# A Minibinder for an AraC Family Transcriptional Regulator

The target is an AraC family transcriptional regulator from Enterobacterales, possibly a single domain of it.

Target sequence: MKIYNNELLGIFSLQEVLSIASNIEISNAMLILPIIFHKKSLDYLAHKRTNTLSFQDLLLTKPEIIVSINKRFYNFLPSSVNCVSLCLENGIAELQHGKLAFKKKLILDNAIPFIGKRAVKIQAASINVARLLLEEPHNIYDICGVRL

Starting binder sequence: MAEFSESLSDEEMLKEFLKFVEELKKEGNDPAIEPIAEIFLKMMKSSKYSKSDRKRTKVKYLVFLSLLPLYERQQ

In silico complex, binder last:
């Protein structure tokens, strides 16, 4: 049984970010797909020389990544929820004390060439995305302008 | 609003979500509140009839609960 249709890259994105962050707030997990599935954001965060530590730094250096996040958050919200469900169902993640915690990789490195070049960039970006999403959710949502 | 708990049943979670949506409608029509509540209400309605759908309903509710303190802080 395949889970690949539209969610394979989403599940892979969650897996790669969680494998580095170990656990994140569920509200912050809702920002993974809006960031990763935006070409300029992914390209910048996947770049080997990129060492971003905060959304405040991004707002200063790459405001175009930040200014459209509110729209992308809502556009991706159903997909983000679905991909979290799939990660929990498939044993990639588990719930710990109200957070989404990494459990194990389902999609291994040898599968990446068959998924495509975006998967390579997603893996390369995952350390920067994980660092960004360890900050307090209210700070991130305020800086990114996500209005709830 | 009920605190997050793994012990809540699917039915209890749905009731708490519907109660919260109803309270939002009574208190006002904040455009930012209405879009998020309507999205979650639509997602919740699809999940009532199978065990797999019930697990996904729990995830939808947990996401909503994680966003609620952020919404309240923005008020």
């Amino acid at each position: 049984m395949k889970i690949y249709n539209n969610e394979l890259l989403g599940i892979f994105s969650l897996q790669e970010v969680l494998s580095i962050a170990s656990n994140i707030e569920i509200s912050n997990a809702m920002l993974i797909l809006p960031i990763i599935f935006h070409k300029k954001s992914l390209d910048y965060l996947a770049h080997k020389r990129t060492n971003t530590l905060s959304f405040q730094d991004l707002l200063l250096t790459k405001p175009e990544i930040i200014v459209s996040i509110n729209k992308r958050f809502y556009n991706f919200l159903p997909s983000s929820v679905n991909c979290v469900s799939l990660c929990l169902e498939n044993g990639i993640a588990e719930l710990q004390h109200g957070k989404l915690a990494f459990k194990k990789k389902l999609i291994l490195d040898n599968a990446i060439p068959f998924i495509g070049k975006r998967a390579v960039k997603i893996q390369a970006a995952s350390i920067n995305v994980a660092r960004l999403l360890l900050e307090e959710p209210h700070n991130i949502y305020d800086i990114c302008g996500v209005r709830l | 609003m009920a605190e997050f708990s793994e012990s809540l049943s699917d039915e209890e979670m749905l009731k708490e979500f519907l109660k919260f949506v109803e309270e939002l409608k009574k208190e006002g029509n904040d455009p930012a509140i209405e879009p998020i509540a309507e999205i979650f209400l639509k997602m919740m309605k699809s999940s009532k009839y199978s065990k797999s759908d019930r697990k996904r309903t729990k995830v939808k509710y947990l996401v909503f609960l994680s966003l609620l303190p952020l919404y309240e802080r923005q008020q």

The structures here are computed, and each reported change in binding is a prediction, not a measurement.

1. Is the p.Glu6Ala and p.Met43Leu mutant worth synthesizing if my goal is tighter predicted binding? No, it probably binds worse, so the starting design remains the best design so far. Binder Glu6 sits in a loop and touches nothing on the target, before or after. Met43, on the binder's second helix, lies against target Pro78, and Leu43 loses that contact. Binder Lys55 newly meets target Glu89, which evidently isn't enough to compensate. The shorter leucine may simply give up nonpolar contact at Pro78, though the paired replacements can't be separated.

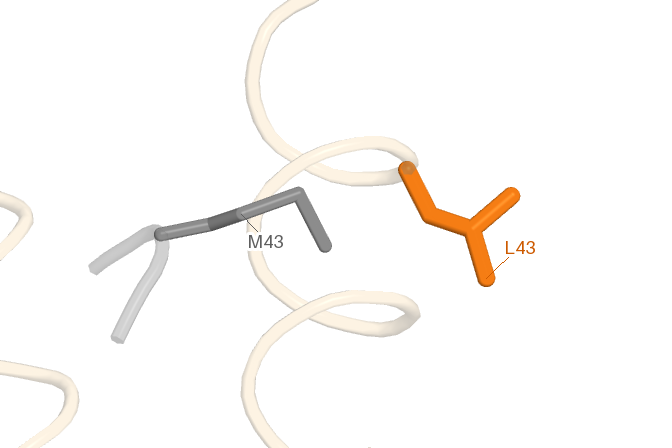
Close-up of p.Met43Leu, with the old side chain in gray and the new one in orange; the target is blue, but none of its residues is close enough to be drawn. In every panel, a dashed line is a polar contact in that particular model; the text goes by what most predictions agree on, which may be fewer bonds.

2. Is predicted binding to the target worse or better with p.Leu24Thr and p.Pro35Glu? Better, by prediction, and this mutant becomes the best design so far. Yet neither position, one on the first helix and one on the second, has a steady target contact before or after. The visible gains are elsewhere: binder Lys15 now hydrogen-bonds to target Tyr74, while binder Arg56 hydrogen-bonds to the backbone of Pro78 and rests against Val81. Those new contacts may contribute, but the model doesn't show how the two replacements bring them about, or which one matters.

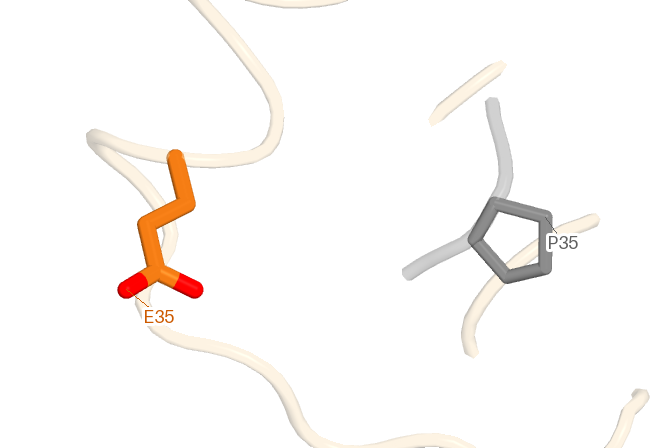
Close-up of p.Pro35Glu, with no target residue close enough to be drawn.

3. Quick sanity check on p.Lys55Asp with p.Ser66Tyr: gain, loss, or wash? A predicted loss, so the previous mutant stays in front. Both positions are on the binder's third helix. Lys55 only grazes target Ser85, and Asp55 has no steady contact. Ser66 matters more visibly: it sits against Ile26 and Ser27 and hydrogen-bonds to the backbone of Ser27. Tyr66 keeps Ile26 but reaches His97 and Gly98 instead of Ser27. Lys15 and Arg56 also lose their hydrogen bonds to Tyr74 and the Pro78 backbone, and Leu18 leaves Leu148, although Arg56 gains a salt bridge with Glu89, and Leu14 and Val59 pick up Leu77 and Leu88. A plausible reading is that tyrosine is too bulky to replace serine's small polar contact.

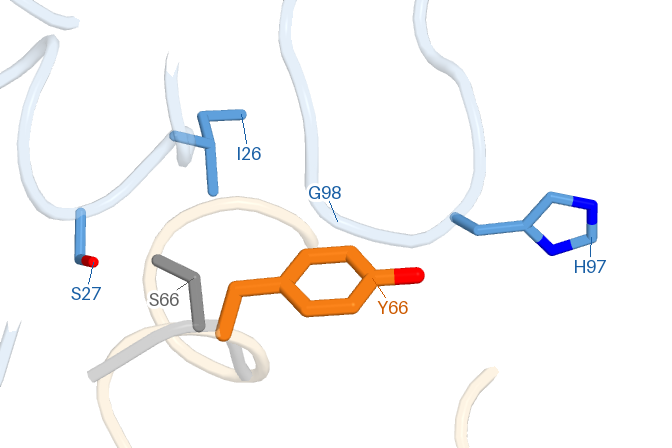
Close-up of p.Ser66Tyr beside target residues Ile26, Ser27, His97 and Gly98.

4. Is the p.Glu11Arg and p.Leu67Met mutant worth synthesizing for tighter predicted binding? No, it is expected to bind worse, and it isn't carried forward. At first sight this is surprising. On the first helix, Arg11 still lies against target Tyr74, as Glu11 does, despite the reversed charge. On the third, Met67 keeps Leu67's contacts with Ser27, Phe73, Tyr141 and Leu148, and adds Met30. The losses are at neighbors: Ser66 gives up both its contact with Ser27 and its hydrogen bond to that residue's backbone, and Lys15 loses its hydrogen bond to Tyr74. Losing the polar link at Ser27 may be part of the cost, but neither replacement can be blamed alone.

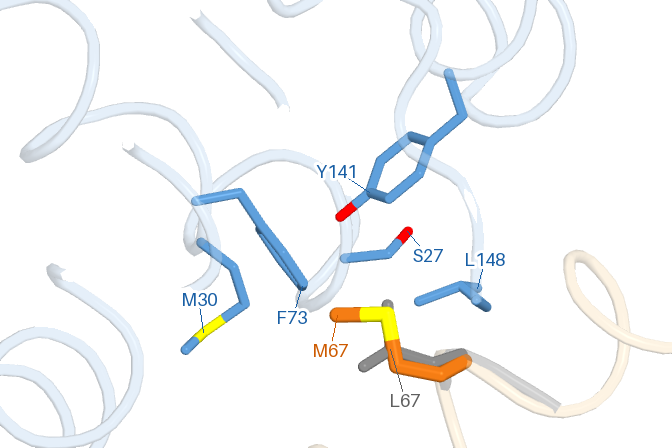
Close-up of p.Leu67Met beside target residues Ser27, Met30, Phe73, Tyr141 and Leu148.

5. Is predicted binding worse or better with p.Leu14Lys and p.Leu18Tyr? Much worse, according to the prediction, so the best design so far is unchanged. Both positions are on the first helix. Leu14 lightly touches target Tyr74, Leu77 and Leu148, and Leu18 rests on Leu148. For the mutant, the model offers no placement reliable enough to read new contacts from. One possible reason is that Lys14 puts a charge where a nonpolar side chain had faced largely nonpolar neighbors, but Tyr18 arrives at the same time and may be equally responsible.

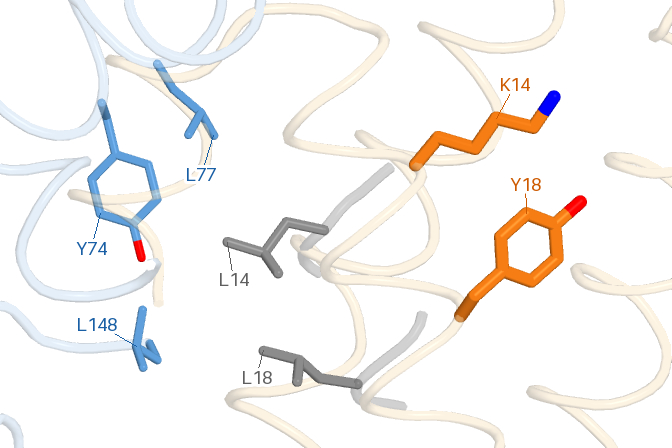
Close-up of p.Leu14Lys and p.Leu18Tyr, laid onto the earlier design's pose, beside target residues Tyr74, Leu77 and Leu148.

6. Quick check on p.Tyr49Lys and p.Leu70Val: gain, loss, or wash? A wash, as far as the prediction can tell, and the best design so far stays in place. Position 49 is in a loop, away from the target in both versions. Position 70, on the third helix, is in the thick of things: Leu70 touches Pro137, His138, Tyr141 and Leu148, and Val70 keeps all four. Elsewhere, binder Arg73 gains a hydrogen bond to His138 while Arg56 loses its hydrogen bond and packing at Asn82. Valine is smaller than leucine but still nonpolar, which probably explains why the site accepts it.

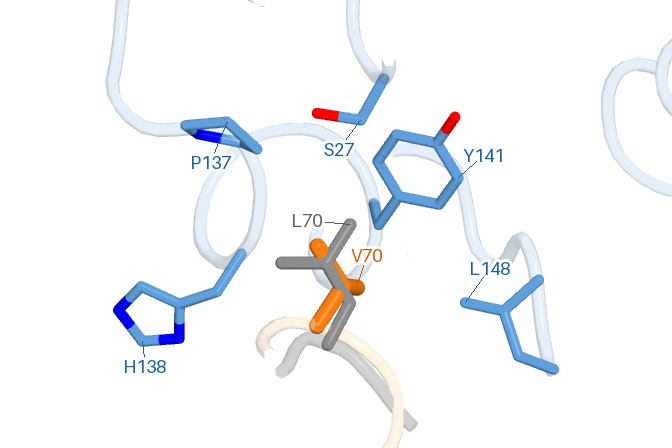
Close-up of p.Leu70Val beside target residues Ser27, Pro137, His138, Tyr141 and Leu148.

7. Is the p.Lys15Glu and p.Lys60Val mutant worth making if I want tighter predicted binding? Probably not; it is predicted to bind worse and is set aside. On the first helix, Lys15 both packs against and hydrogen-bonds to target Tyr74, and Glu15 does neither. On the third, Val60 makes a firmer contact with Val81 than Lys60's light touch. Meanwhile the whole binder settles differently: Asp10 leaves Leu77 and Pro78, and Glu11 leaves Tyr74, while Ala32 newly meets Leu148 and Ile36 meets Tyr74 and Leu77. Reversing the charge at position 15 may disfavor the old arrangement, but the pairing leaves that unproven.

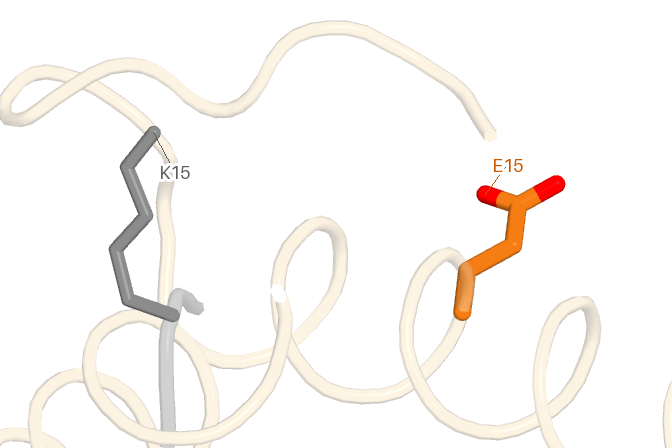
Close-up of p.Lys15Glu, with no target residue close enough to be drawn.

8. Is predicted binding to the target worse or better with p.Leu70Arg and p.Gln74Trp? Worse, and by a large predicted margin, so the best design so far holds. Leu70 lies among Pro137, His138, Tyr141 and Leu148. Further along the third helix, Gln74 rests on Arg147 and hydrogen-bonds to the backbone of Val146 and Leu148. With both replaced, there is no dependable pose, so the fate of these contacts is unknown. A charged arginine is a poor match for leucine's mostly nonpolar surroundings, which may be one cause; losing glutamine's polar side chain could be another.

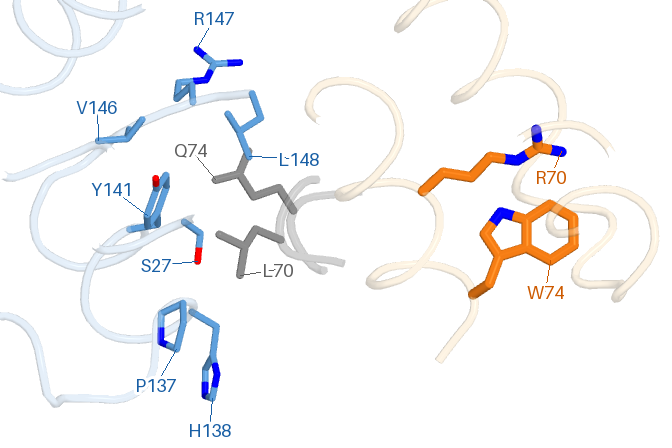
Close-up of p.Leu70Arg and p.Gln74Trp, laid onto the earlier design's pose, beside target residues Ser27, Pro137, His138, Tyr141, Val146, Arg147 and Leu148.

9. Sanity check on p.Leu14Ala plus p.Val59Ile: gain, loss, or wash? Loss, and a large one by prediction; the mutant is dropped. Leu14's light touches on Tyr74, Leu77 and Leu148 vanish with the smaller alanine. On the third helix, Val59 contacts Val84 and Ser85, whereas Ile59 contacts Val81, Ser85 and Leu88. The binder also shifts, costing Asp10 its contacts with Leu77 and Pro78 and Glu11 its contact with Tyr74. The first helix thus loses much of its hold, perhaps because alanine offers too little nonpolar surface, though Ile59 could also have prompted the shift.

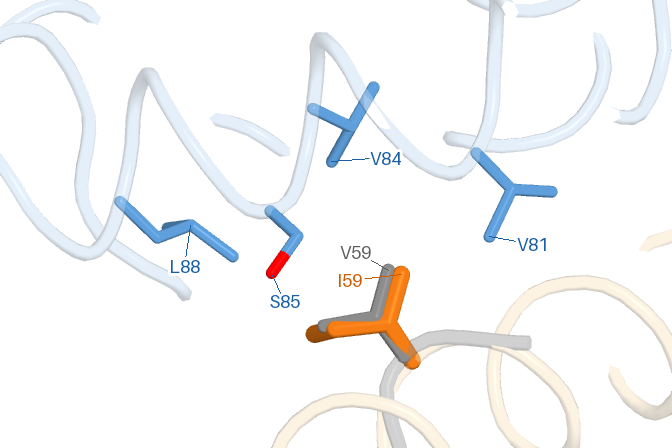
Close-up of p.Val59Ile beside target residues Val81, Val84, Ser85 and Leu88.

10. Is the p.Val63Phe and p.Tyr71Gln mutant worth synthesizing for tighter predicted binding? No, it is likely to bind much worse, and the best design so far remains. Both residues are on the third helix: Val63 sits against target Ile26 and Met30, and Tyr71 against Leu148. The mutant yields no trustworthy pose, so its new contacts can't be described. Phenylalanine is considerably larger than valine and may not fit the space beside Ile26 and Met30. Still, Gln71 also removes an aromatic ring from Leu148, and this pair doesn't tell the two effects apart.

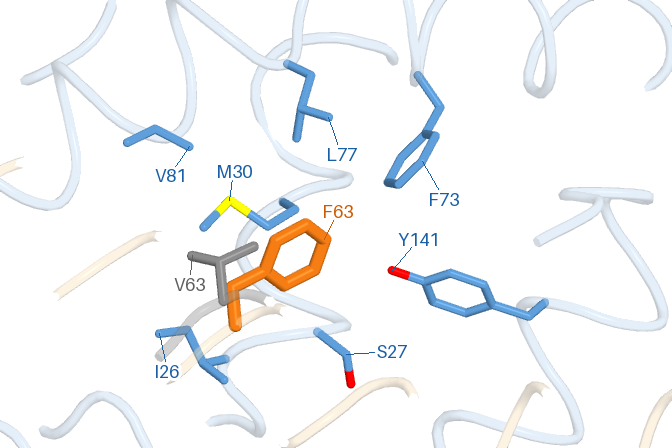
Close-up of p.Val63Phe beside target residues Ile26, Ser27, Met30, Phe73, Leu77, Val81 and Tyr141.

11. Does p.Glu11Leu with p.Leu70Trp make predicted binding worse or better? Much worse, the model predicts, and nothing is carried forward. Glu11 lies against target Tyr74, and Leu70 occupies its familiar place by Pro137, His138, Tyr141 and Leu148. No reliable pose emerges after the replacements. Tryptophan's bulk may be more than the space at position 70 can take, but the change from charged to nonpolar at position 11 remains a possible contributor.

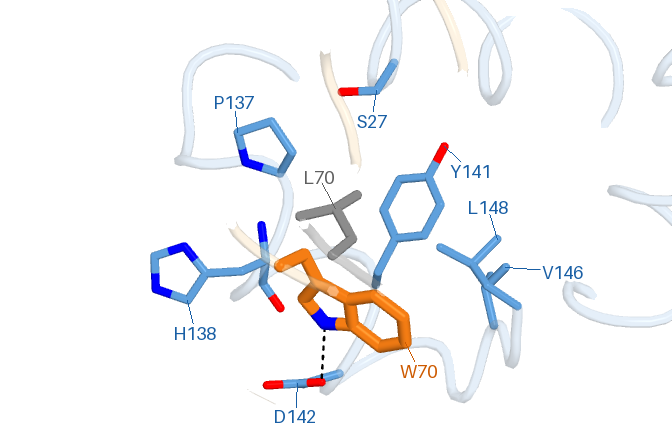
Close-up of p.Leu70Trp beside target residues Ser27, Pro137, His138, Tyr141, Asp142, Val146 and Leu148.

12. Gain, loss, or wash for p.Met43Ile and p.Ser52Ala? A predicted gain, and this mutant becomes the best design so far. Position 43 is on the second helix and position 52 on the third. In the design being modified, neither touches the target steadily, and neither does afterward. The one listed change is a loss: Lys15 no longer hydrogen-bonds to Tyr74, though it still packs there. The contacts therefore don't explain the improvement, and they also suggest that this hydrogen bond isn't indispensable.

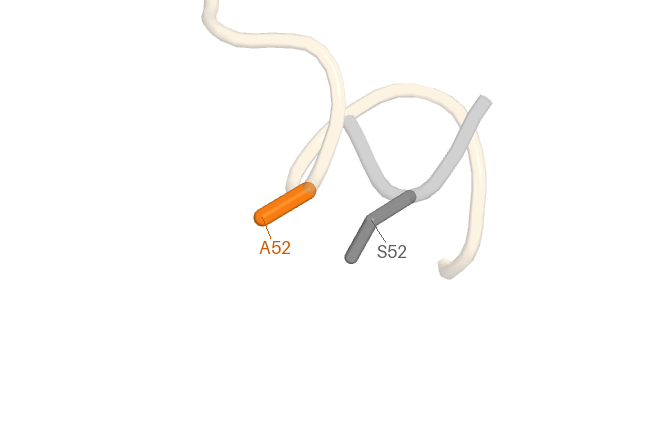
Close-up of p.Ser52Ala, with no target residue close enough to be drawn.

13. Is the p.Leu62Ile and p.Leu70Phe mutant worth synthesizing if tighter predicted binding is the goal? No, it probably binds much worse, so the best design so far stands. Leu62, on the third helix, rests on target Leu95, while Leu70 touches Pro137, His138 and Tyr141. No pose can be relied on for the mutant. Phenylalanine is nonpolar like leucine, but larger, so size may be the difficulty at position 70. The accompanying change at position 62 keeps that an inference.

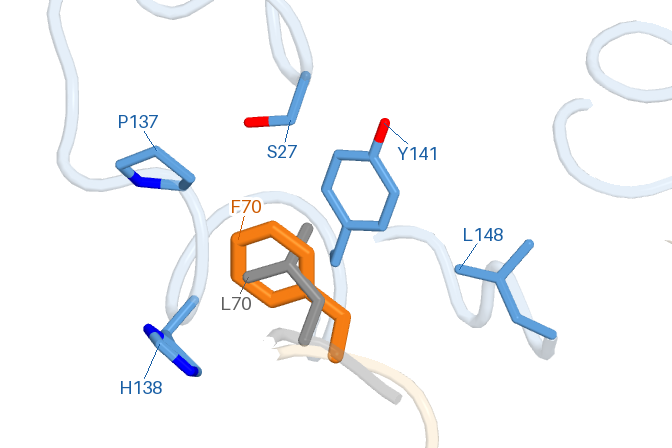
Close-up of p.Leu70Phe beside target residues Ser27, Pro137, His138, Tyr141 and Leu148.

14. Is predicted binding worse or better with p.Leu70Ile and p.Arg73Gln? Neither; it is predicted to be essentially unchanged, and the best design so far is kept. Ile70 retains Pro137 and Tyr141, exchanging His138 for Leu148. Gln73 still packs against His138, as Arg73 does, and adds a hydrogen bond to it. Isoleucine is about as large and as nonpolar as leucine, which likely helps this swap pass quietly.

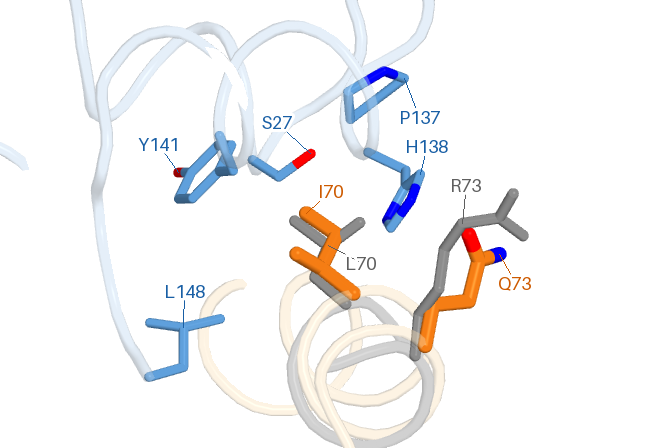
Close-up of p.Leu70Ile and p.Arg73Gln beside target residues Ser27, Pro137, His138, Tyr141 and Leu148.

15. Quick check on p.Asp10Ser and p.Leu18Tyr: gain, loss, or wash? Loss, predicted to be large, so this mutant goes no further. The local contacts give little warning: Ser10 stays on target Leu77 and Pro78 just as Asp10 does, and Tyr18 stays on Leu148 just as Leu18 does. Leu70 even gains Leu148, while Lys15 loses Tyr74. That single lost contact hardly accounts for so large a drop, and the cause remains open.

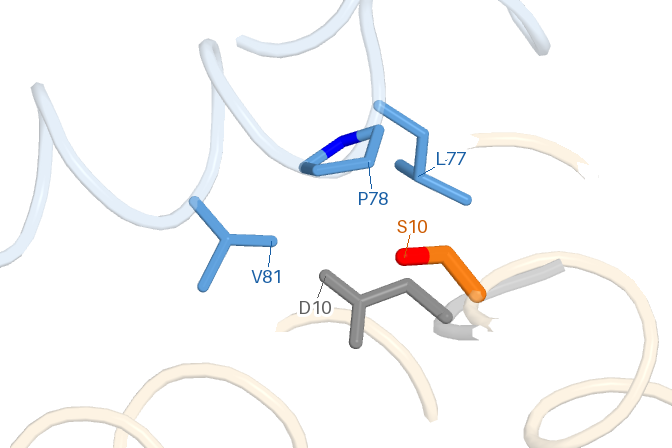
Close-up of p.Asp10Ser beside target residues Leu77, Pro78 and Val81.

16. Is the p.Val63Phe and p.Ser66Gln mutant worth making for tighter predicted binding? No, binding is predicted to be much worse, and the best design so far is retained. Val63 touches Ile26, Met30 and Val81; Ser66 touches Ile26 and hydrogen-bonds to the backbone of Ser27. The replacements leave no pose firm enough to interpret. Both new side chains are larger than the old ones, so crowding near Ile26 is a reasonable suspicion, without showing which is the worse offender.

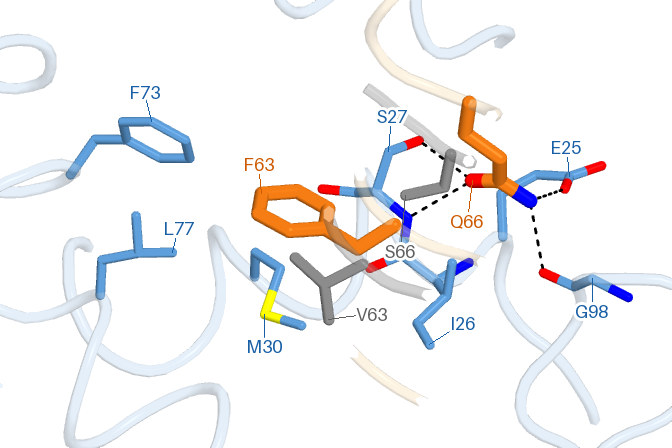
Close-up of p.Val63Phe and p.Ser66Gln beside target residues Glu25, Ile26, Ser27, Met30, Phe73, Leu77 and Gly98.

The overall best is the mutant from paragraph 12, which carries p.Leu24Thr, p.Pro35Glu, p.Met43Ile and p.Ser52Ala. It is predicted to bind far better than the starting design.

Final binder sequence: MAEFSESLSDEEMLKEFLKFVEETKKEGNDPAIEEIAEIFLKIMKSSKYSKADRKRTKVKYLVFLSLLPLYERQQ

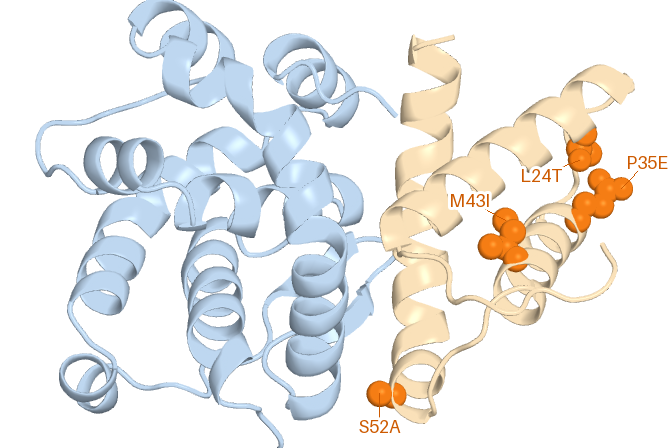
The whole final complex, with the target in pale blue, the binder in pale orange, and the side chains that differ from the start as orange spheres.

What does this target want from a binder? The predictions favor a third helix that carries most of the interface. At position 70, a mid-sized nonpolar side chain suits Pro137 and Tyr141: leucine, valine and isoleucine all hold up, whereas arginine, tryptophan and phenylalanine each appear in mutants predicted to be much weaker, always with a partner change. Position 63 favors compact valine by Ile26 and Met30; phenylalanine fares badly in both its pairings. Position 66 favors small, polar serine, which hydrogen-bonds to the backbone of Ser27, while tyrosine and glutamine appear only in losing pairs. Leu67, Leu62 and Val59 supply further nonpolar contact, Arg56 hydrogen-bonds to Asn82, and Gln74 hydrogen-bonds to the backbone of Val146 and Leu148.

The first helix supports this, with Asp10 on Leu77 and Pro78, Glu11 and Lys15 on Tyr74, and Leu18 on Leu148. Tyrosine at position 18 is best avoided, since both mutants carrying it are predicted to be much weaker, though neither tests it alone. Negative charge at position 15 also looks unwise, with the same caution. Finally, the four replacements that were kept all lie away from the target, so residues outside the interface deserve attention too, even when the contacts can't say why they help.